# Editing an antibody Fv against a Pseudoalteromonas carrier domain

The starting design is an antibody Fv that sits across a loop and the neighbouring helices of a carrier domain-containing protein from Pseudoalteromonas. The complexes described here are all predicted, and every effect on binding is computed from those models rather than measured.

Target sequence: MATRESLLDYIQQFLEERGVLLASSSLESYNFVTEGALDSFEILTLTMGIEAHFSVEVSPELLLDEKNAIVGNLVSAVLGKA

Starting design: VH: QVQLQQSGADLVRPGASVKLSCTASGFTYSSYYIHWVKQRPEQGLEWIGRIAPNAGVQKYAPKFQDKATLTADTSSNTAYLQLSSLTSEDTAVYYCGRFDADASWGQGTTLTVSS VL: DIVMTQSQKLMSTSVGDRVSITCKASQIIDEPVAWYQQKPGQSPKPLIYLASKRYTGVPDRFTGSGSGTDFTLTINNVQSDDLADYFCLQFKSLPYTFGAGTKLELK

Predicted complex (target, then binder):
């Protein structure tokens, strides 16, 4: 079941696997595009991973909005589409 | 639509360094990455690394970490691949590209390292 | 690093045939796989991403399938224009890695 906490944990782990180590208090404001952390293929891998793990749809249109590269905004967008 | 234009073919001596360029056009520069790929004759594509020009952040394949240096000049929308201490194994075609749902690849730059 | 193995280096075919080109990953990657076509003297052309999604402009006779570790590019009704090298790419994790390629030629 997708919750804010479980989505944040998933994204944090995904970022950690790619060498991004963040305090939990810094996670929601982190912009994984402007920080250069994830390229477009990695973003596709993340969104497909969220879809598979949580059984939710992550619309391609979410990726067009630059604000959704901020972790907290992405989580909110995913939950808003429940 | 992004178009990627690469610098022309180059012939260099062993031990030298070379800097290859890749200029992007038709794109707002705020959030994209340039990847570099090496292709030797017969085939074999090897991912060298990528640069996020606005963030100034690079990631390299471990094999190329001591061979390649990726830089960018955001004012000219140009990414660069510098190769150092050239040997015959560096003779290859080098591509820049975007790896996404709208992928585009440059035309390639042939580098020949001649003894 | 994840190794992508294309066990067939060369495949001979005839126009009108159905051809399947395989790619096997050294560990589970699920869907982050792409396929590229390359003709002599040209840059690679994207065909498939996320294992099965066609890039814009790619004919529907090209289909991608597979998940986990086993991936297939299928070309139905092969045409002479399809004679090329074909490469898989994994983008599950860095470094991104390509298969060694499969050359498709007319018999």
């Amino acid at each position: 079941m997708a919750t804010r906490e479980s989505l944040l944990d998933y994204i944090q782990q995904f970022l950690e696997e790619r060498g991004v180590l963040l305090a939990s208090s810094s996670l929601e404001s982190y912009n994984f595009v402007t920080e250069g952390a994830l390229d477009s293929f990695e973003i596709l891998t993340l969104t497909m991973g969220i879809e598979a793990h949580f059984s939710v749809e992550v619309s391609p249109e979410l990726l067009l909005d630059e604000k959704n590269a901020i972790v907290g905004n992405l989580v909110s967008a995913v939950l808003g589409k429940a | 639509q992004v178009q990627l234009q690469q610098s022309g073919a180059d012939l260099v001596r062993p031990g030298a360094s070379v800097k290859l360029s890749c200029t992007a056009s038709g794109f707002t520069y705020s959030s994209y990455y340039i990847h570099w790929v090496k292709q030797r004759p017969e085939q074999g594509l090897e991912w060298i690394g990528r640069i996020a020009p606005n963030a100034g952040v690079q990631k390299y394949a471990p094999k190329f970490q001591d061979k390649a240096t990726l830089t960018a000049d955001t004012s000219s929308n140009t990414a660069y691949l510098q190769l150092s201490s050239l040997t015959s194994e560096d003779t290859a075609v080098y591509y820049c590209g975007r790896f996404d749902a709208d992928a585009s690849w440059g035309q390639g730059t042939t580098l020949t390292v001649s003894s | 690093d994840i190794v992508m193995t294309q066990s067939q280096k060369l495949m001979s075919t005839s126009v009108g045939d159905r051809v399947s080109i395989t790619c096997k990953a050294s560990q589970i990657i699920d869907e982050p796989v792409a396929w590229y076509q390359q003709k002599p003297g040209q840059s690679p052309k994207p065909l498939i991403y996320l294992a099965s999604k066609r890039y814009t402009g790619v004919p529907d006779r090209f289909t991608g399938s597979g998940s986990g570790t086993d991936f297939t590019l299928t070309i139905n009704n092969v045409q002479s224009d399809d004679l090329a090298d074909y490469f898989c790419l994994q983008f599950k994790s860095l470094p991104y890695t390509f298969g060694a390629g499969t050359k498709l030629e007319l018999k």

Binder residues carry H: for the heavy chain or L: for the light chain, and unprefixed residues belong to the target. Numbering is sequential along each chain.

The heavy chain covers the target loop from Gly36 to Asp39. H:Tyr33 and H:Arg50 hydrogen-bond to the backbone in this region, and H:Arg50 also forms salt bridges with Asp39 and Glu42. On the helix that follows, Phe41 is surrounded by H:Phe99, L:Leu89, L:Phe91 and L:Tyr96. Further light-chain residues rest against Leu44, Thr45 and Met48.

Each mutant is compared with the parent sequence, meaning the best design up to that point.

## H:His35Lys

H:His35Lys ranks about level with the parent sequence. The CDR-H1 histidine lies against Asp39, and lysine keeps that contact while adding a salt bridge. However, H:Arg50 loses its close packing with the same aspartate, so the new attraction may largely duplicate an existing one. Histidine stays.

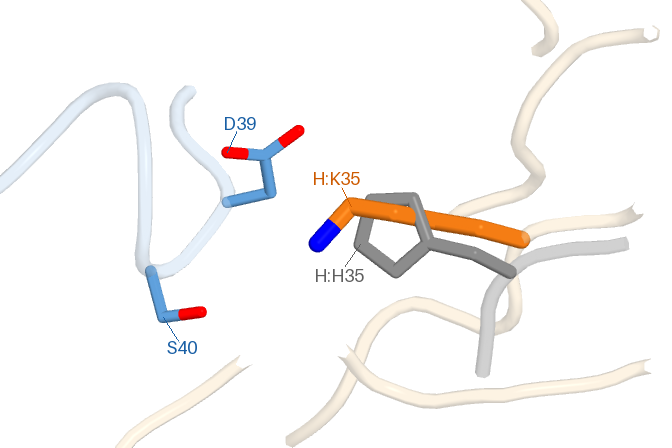
H:His35Lys beside Asp39 and Ser40, with the old side chain in gray, the new one in orange and target residues in blue. These views use one predicted model apiece and draw its polar contacts as dashes; only those that persist from model to model count as bonds in the text.

## L:Phe91Tyr

L:Phe91Tyr ranks far worse. In CDR-L3, the phenylalanine presses against Phe41 while its backbone hydrogen-bonds to Thr45. The mutant cannot be placed reliably on the target, so its contacts are unknown. Tyrosine adds only a hydroxyl, which may find neither room nor a partner in this nonpolar spot. The edit is dropped.

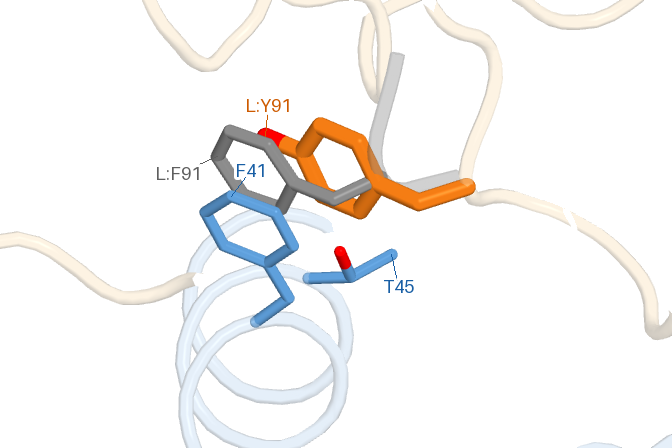
L:Phe91Tyr with target residues Phe41 and Thr45.

## H:Arg50Thr

With H:Arg50Thr, the ranking is essentially unchanged. The CDR-H2 arginine bonds to the backbone of Gly36 and Ala37 and pairs with Asp39 and Glu42, whereas the short threonine only grazes Asp39.

The Fv shifts on the target. H:Tyr33 gains a hydrogen bond to the Gly36 backbone, and H:His35 reaches Ser40 and Phe41, while the light chain loses contacts with Thr45 and Arg18. The new arrangement apparently compensates for the losses, but arginine is retained.

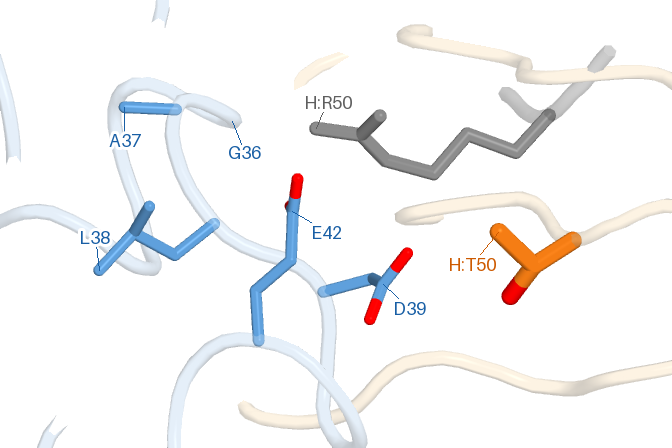
H:Arg50Thr with the target's Gly36 to Asp39 loop and Glu42.

## L:Glu31Lys

L:Glu31Lys outperforms the parent sequence in silico. Both side chains lie against Met48 from CDR-L1, so the contacts do not explain the gain. The target is acidic overall, and replacing a negative charge with a positive one may improve longer-range electrostatics. This mutant becomes the parent sequence.

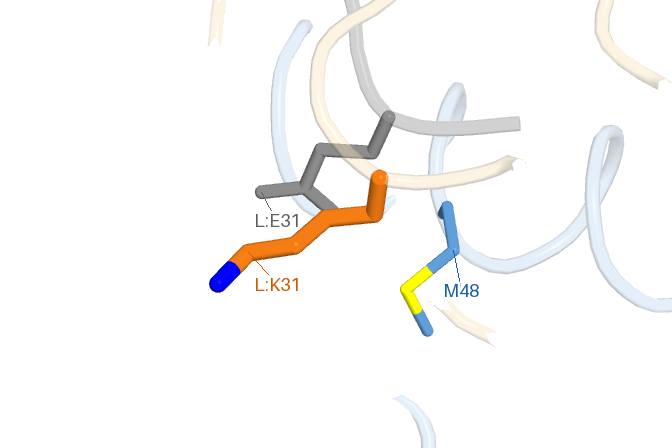
L:Glu31Lys next to the target's Met48.

## L:Phe91Asn

L:Phe91Asn is expected to hurt badly. Where phenylalanine contacts Phe41 and Thr45, asparagine yields no dependable model of the complex. A small polar amide is probably a poor substitute for a ring facing Phe41, and the edit is discarded.

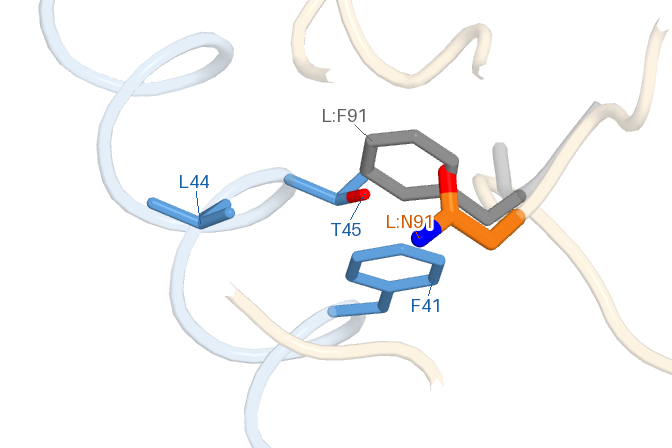
L:Phe91Asn laid onto the earlier design's pose, with Phe41, Leu44 and Thr45.

## H:Ala55Ser

H:Ala55Ser underperforms by a wide margin. In this parent sequence the CDR-H2 alanine only brushes Thr34, Glu35 and Gly36, and serine does the same. Elsewhere, H:Asp100 gains contact with Ser40. These small differences do not account for so large a drop. Alanine remains.

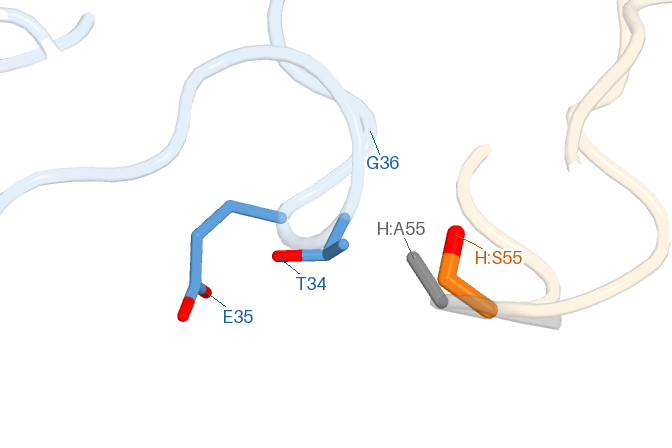
H:Ala55Ser near Thr34, Glu35 and Gly36 of the target.

## L:Phe91Ala

The L:Phe91Ala mutant also ranks far worse, and its position on the target is uncertain. Alanine could in principle still make the backbone hydrogen bond to Thr45, but it removes the ring that meets Phe41. Being nonpolar is evidently insufficient here, so size and shape probably matter too. Phenylalanine stays.

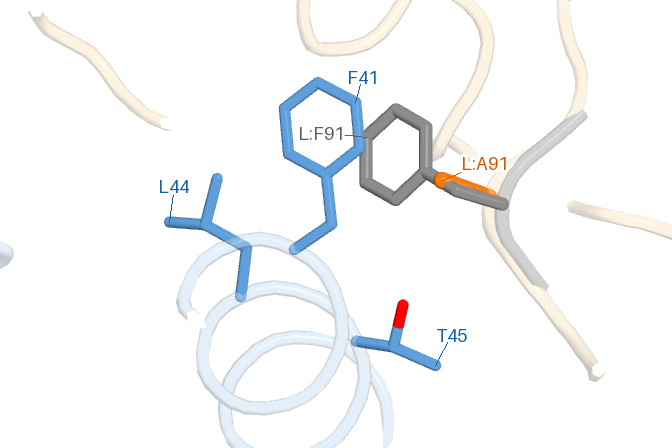
L:Phe91Ala superimposed on the earlier design's pose, with Phe41, Leu44 and Thr45.

## H:Phe99Asp

H:Phe99Asp is expected to help. The CDR-H3 phenylalanine offers only nonpolar contact with Phe41. Aspartate still touches Phe41, and it also sits against Ser40 and hydrogen-bonds to both its side chain and its backbone. Nearby, H:Tyr33 gains a bond to the Ala37 backbone, H:His35 meets Phe41, and L:Phe91 reaches Leu44.

Ser40 begins a helix, where exposed backbone NH groups make good partners for a carboxylate. That fit plausibly outweighs the cost of approaching the like-charged Asp39. The edit joins L:Glu31Lys in the parent sequence.

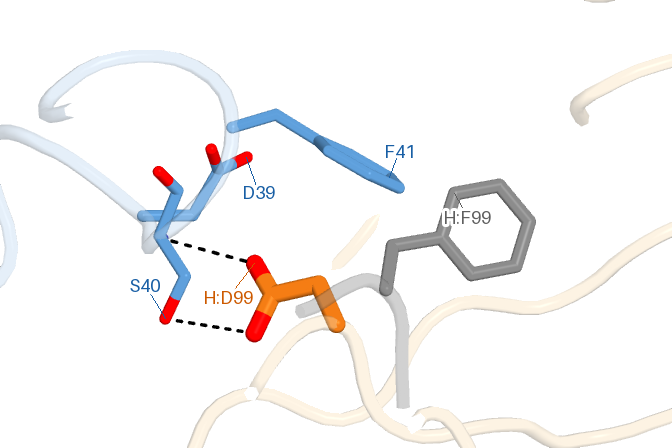
H:Phe99Asp with target residues Asp39, Ser40 and Phe41.

## H:Tyr33Val

H:Tyr33Val ranks worse. The CDR-H1 tyrosine lies along Gly36, Leu38 and Asp39 and hydrogen-bonds to the loop backbone. Valine keeps only the Asp39 contact. H:Ser31 now meets Val33, but H:His35 leaves Phe41, and L:Pro32 and L:Phe91 lose their hold on Thr45. The long aromatic side chain seems to steady the interface beyond its own loop, and it is kept.

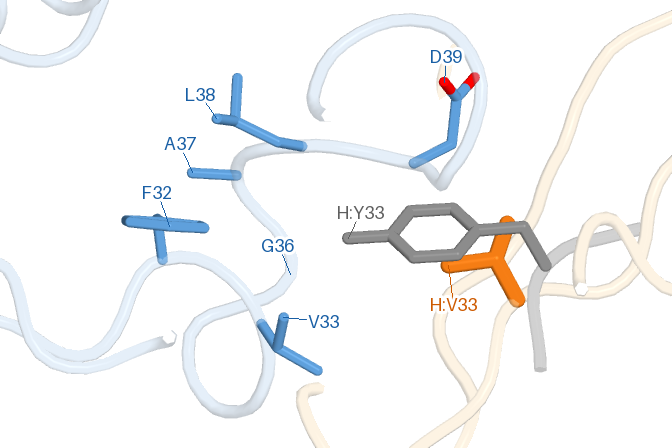
H:Tyr33Val with Phe32, Val33 and the Gly36 to Asp39 loop of the target.

## L:Pro32Val

With L:Pro32Val, the design ranks better. Proline in CDR-L1 rests on Thr45, whereas valine meets Met48, a flexible nonpolar partner that suits a branched hydrocarbon. On the heavy chain, H:Lys59 gains a hydrogen bond to the Ala37 backbone, and the H:Asp99 backbone bonds to Ser40. The benefit may therefore come partly from a small resettling of the whole Fv. This edit is carried forward with the earlier two.

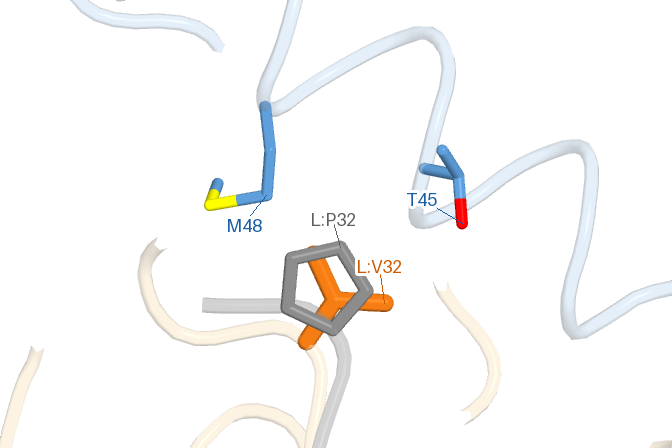
L:Pro32Val beside the target's Thr45 and Met48.

## H:Ser31Asp

H:Ser31Asp makes no clear difference in silico. Serine in CDR-H1 skims Val33, and aspartate skims Val33 and Thr34. At this edge of the interface, the added charge probably faces solvent and has little to gain or lose. The parent sequence is unchanged.

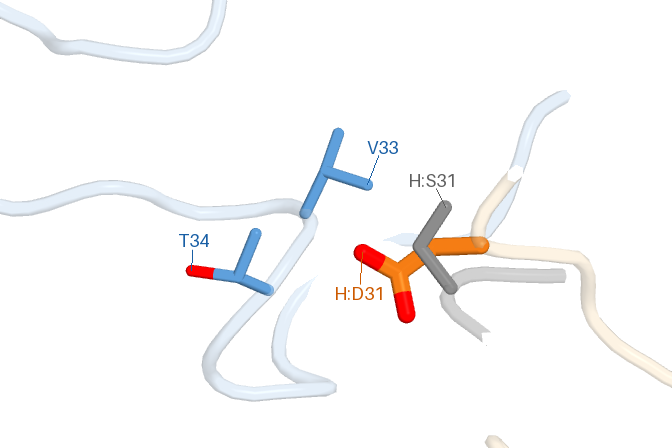
H:Ser31Asp near target residues Val33 and Thr34.

## H:Ala101Leu

H:Ala101Leu performs much like the parent sequence. The CDR-H3 alanine has no consistent contact with the target, while leucine reaches Leu44. At the same time, H:Asp99 loses contact with Phe41, which may cancel the benefit of the new nonpolar pairing. The edit is not adopted.

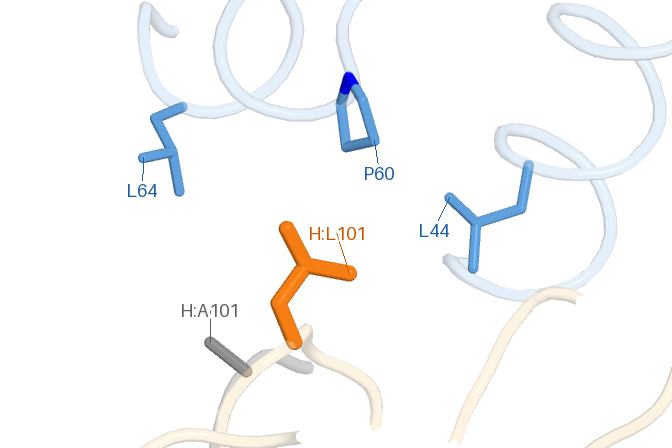
H:Ala101Leu with the target's Leu44, Pro60 and Leu64.

## L:Lys92Ser

L:Lys92Ser is expected neither to help nor to hurt. In this parent sequence the CDR-L3 lysine makes only glancing contact with Arg18 and Thr45, as does serine. Its length and charge appear to contribute little, and lysine is left in place.

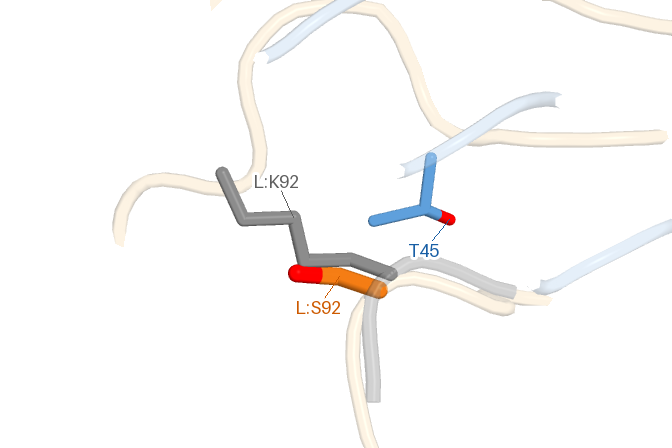
L:Lys92Ser next to Thr45 of the target.

## H:Asp100Gly

The H:Asp100Gly mutant ranks about the same. Aspartate in CDR-H3 is only marginally in touch with Ser40, whereas the glycine backbone hydrogen-bonds to it. Its neighbour H:Asp99 gives up its own backbone bond to Ser40 and its contact with Phe41. The hydrogen bond thus seems to move along the loop without a net gain, and aspartate stays.

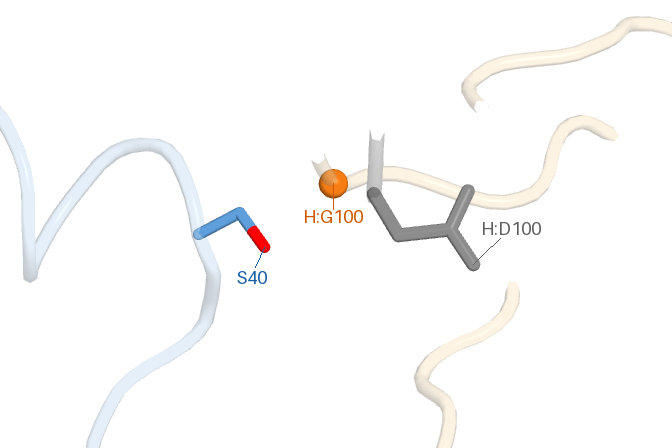
H:Asp100Gly beside the target's Ser40.

## L:Phe91Leu

L:Phe91Leu falls far below the parent sequence in the ranking. Leucine preserves the Phe41 contact and the backbone bond to Thr45, but it no longer reaches Leu44. Although L:Lys92 gains contact with Thr45, H:Tyr33 loses bonds to the Val33 and Ala37 backbone, and H:Val57 leaves Gly36.

Taken with tyrosine, asparagine and alanine, this suggests that the site needs a flat, fully nonpolar ring, perhaps to set the angle of the whole Fv. Phenylalanine is retained.

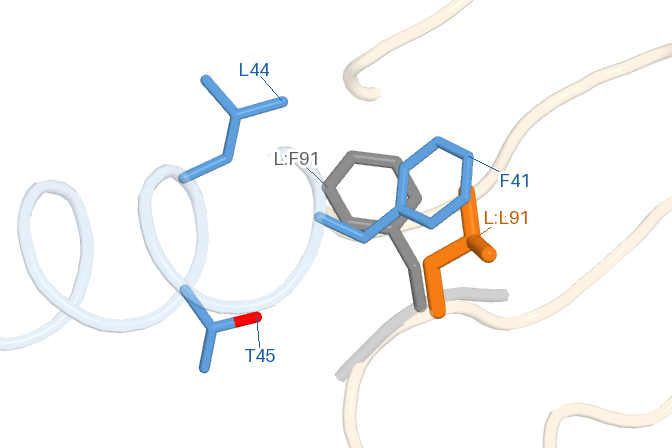
L:Phe91Leu with target residues Phe41, Leu44 and Thr45.

## H:Ala55Ser in the current parent sequence

H:Ala55Ser again ranks far worse, now with H:Asp99 and L:Val32 present. Here alanine sits against Glu35, while serine only brushes Thr34, Glu35 and Gly36, and H:Tyr33 loses its bond to the Ala37 backbone. Those losses were not seen in the earlier serine mutant, so they cannot explain both results. An unsatisfied hydroxyl or a change in CDR-H2 shape is possible, but the cause remains unclear. Alanine is kept.

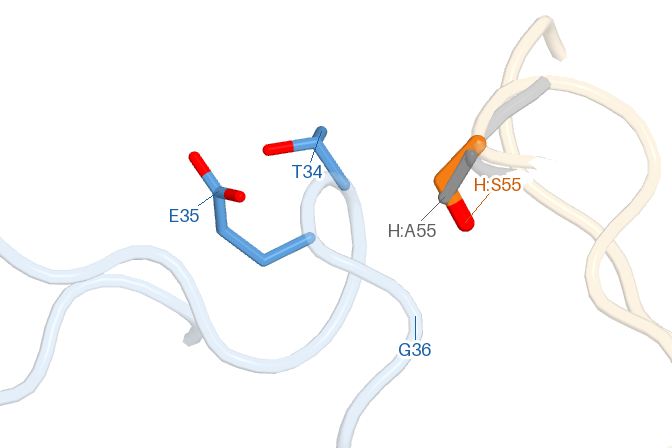
H:Ala55Ser alongside the target's Thr34, Glu35 and Gly36.

## H:His35Trp

H:His35Trp underperforms in silico. Histidine now touches both Asp39 and Phe41, but tryptophan makes no lasting target contact despite its size. H:Asp99 also trades contact with Phe41 for contact with the like-charged Asp39. Since lysine was tolerated here, the likely problem is the bulk of the rigid double ring. The edit is dropped.

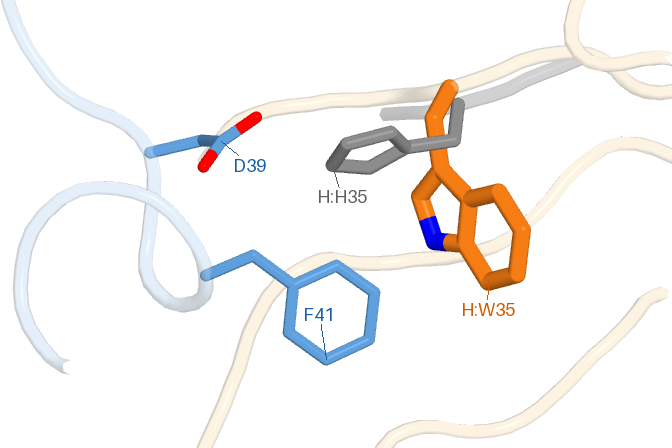
H:His35Trp with Asp39 and Phe41 of the target.

## H:Tyr33Glu

H:Tyr33Glu is expected to hurt. Tyrosine bonds to the backbone of Val33, Ala37 and Leu38 and covers the loop, whereas glutamate contacts only Asp39. H:His35 again loses Phe41. Repulsion from Asp39 may contribute, but neutral valine also ranked worse, so the shared cause is more likely the loss of tyrosine's ring and hydrogen bonds. Tyrosine stays.

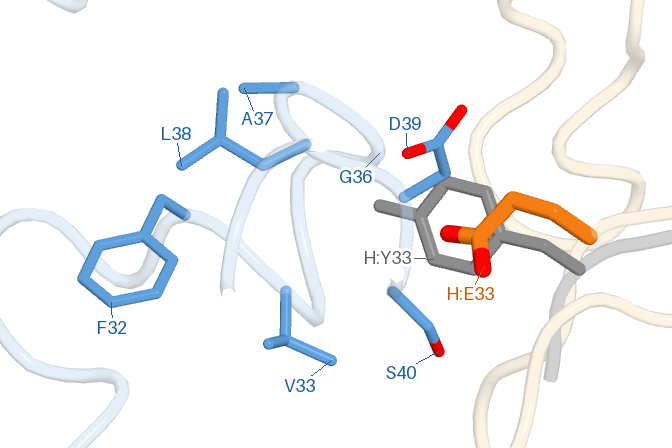
H:Tyr33Glu with Phe32, Val33 and the target stretch from Gly36 to Ser40.

## The final design

The best design overall combines L:Glu31Lys, H:Phe99Asp and L:Pro32Val. It ranks far better than the starting design, although confidence in its predicted interface is only moderate.

Final design: VH: QVQLQQSGADLVRPGASVKLSCTASGFTYSSYYIHWVKQRPEQGLEWIGRIAPNAGVQKYAPKFQDKATLTADTSSNTAYLQLSSLTSEDTAVYYCGRDDADASWGQGTTLTVSS VL: DIVMTQSQKLMSTSVGDRVSITCKASQIIDKVVAWYQQKPGQSPKPLIYLASKRYTGVPDRFTGSGSGTDFTLTINNVQSDDLADYFCLQFKSLPYTFGAGTKLELK

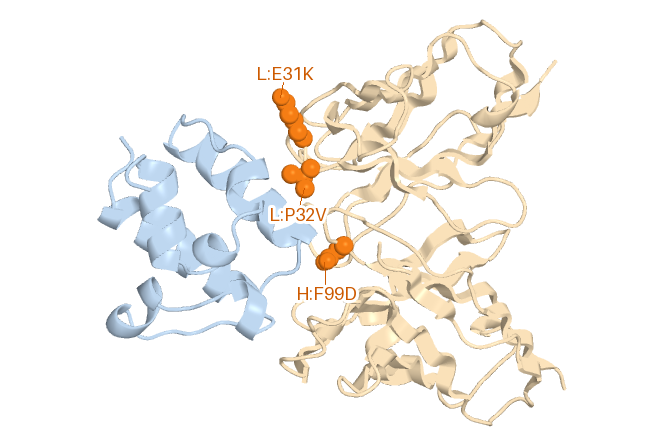
The whole final complex, with the target in pale blue, the binder in pale orange and the side chains that differ from the start as orange spheres.

## What this target wants from a binder

Along the helix bearing Phe41, Leu44 and Met48, the predictions favor well-fitted nonpolar side chains. L:Phe91 is especially sensitive, with every tested replacement ranking far worse. L:Leu89 and L:Tyr96 also surround Phe41, though neither was varied. Near Met48, valine is preferred to proline at L:32, and lysine to glutamate at L:31, the latter possibly for its charge.

Around the Gly36 to Asp39 loop and Ser40, the predictions favor hydrogen bonds to the target backbone. That means tyrosine at H:33 and aspartate at H:99, even with Asp39 close by. H:Arg50 and H:Lys59 provide salt bridges to this acidic patch in the final model, although threonine at H:50 ranked about as well in a shifted pose of the starting design.

The changes to avoid, according to these models, are replacing L:Phe91, removing the H:Tyr33 ring, crowding H:35 with tryptophan and putting serine in place of H:Ala55. The substitutions tried at H:31, H:100, H:101 and L:92 make little predicted difference, even when they add a contact.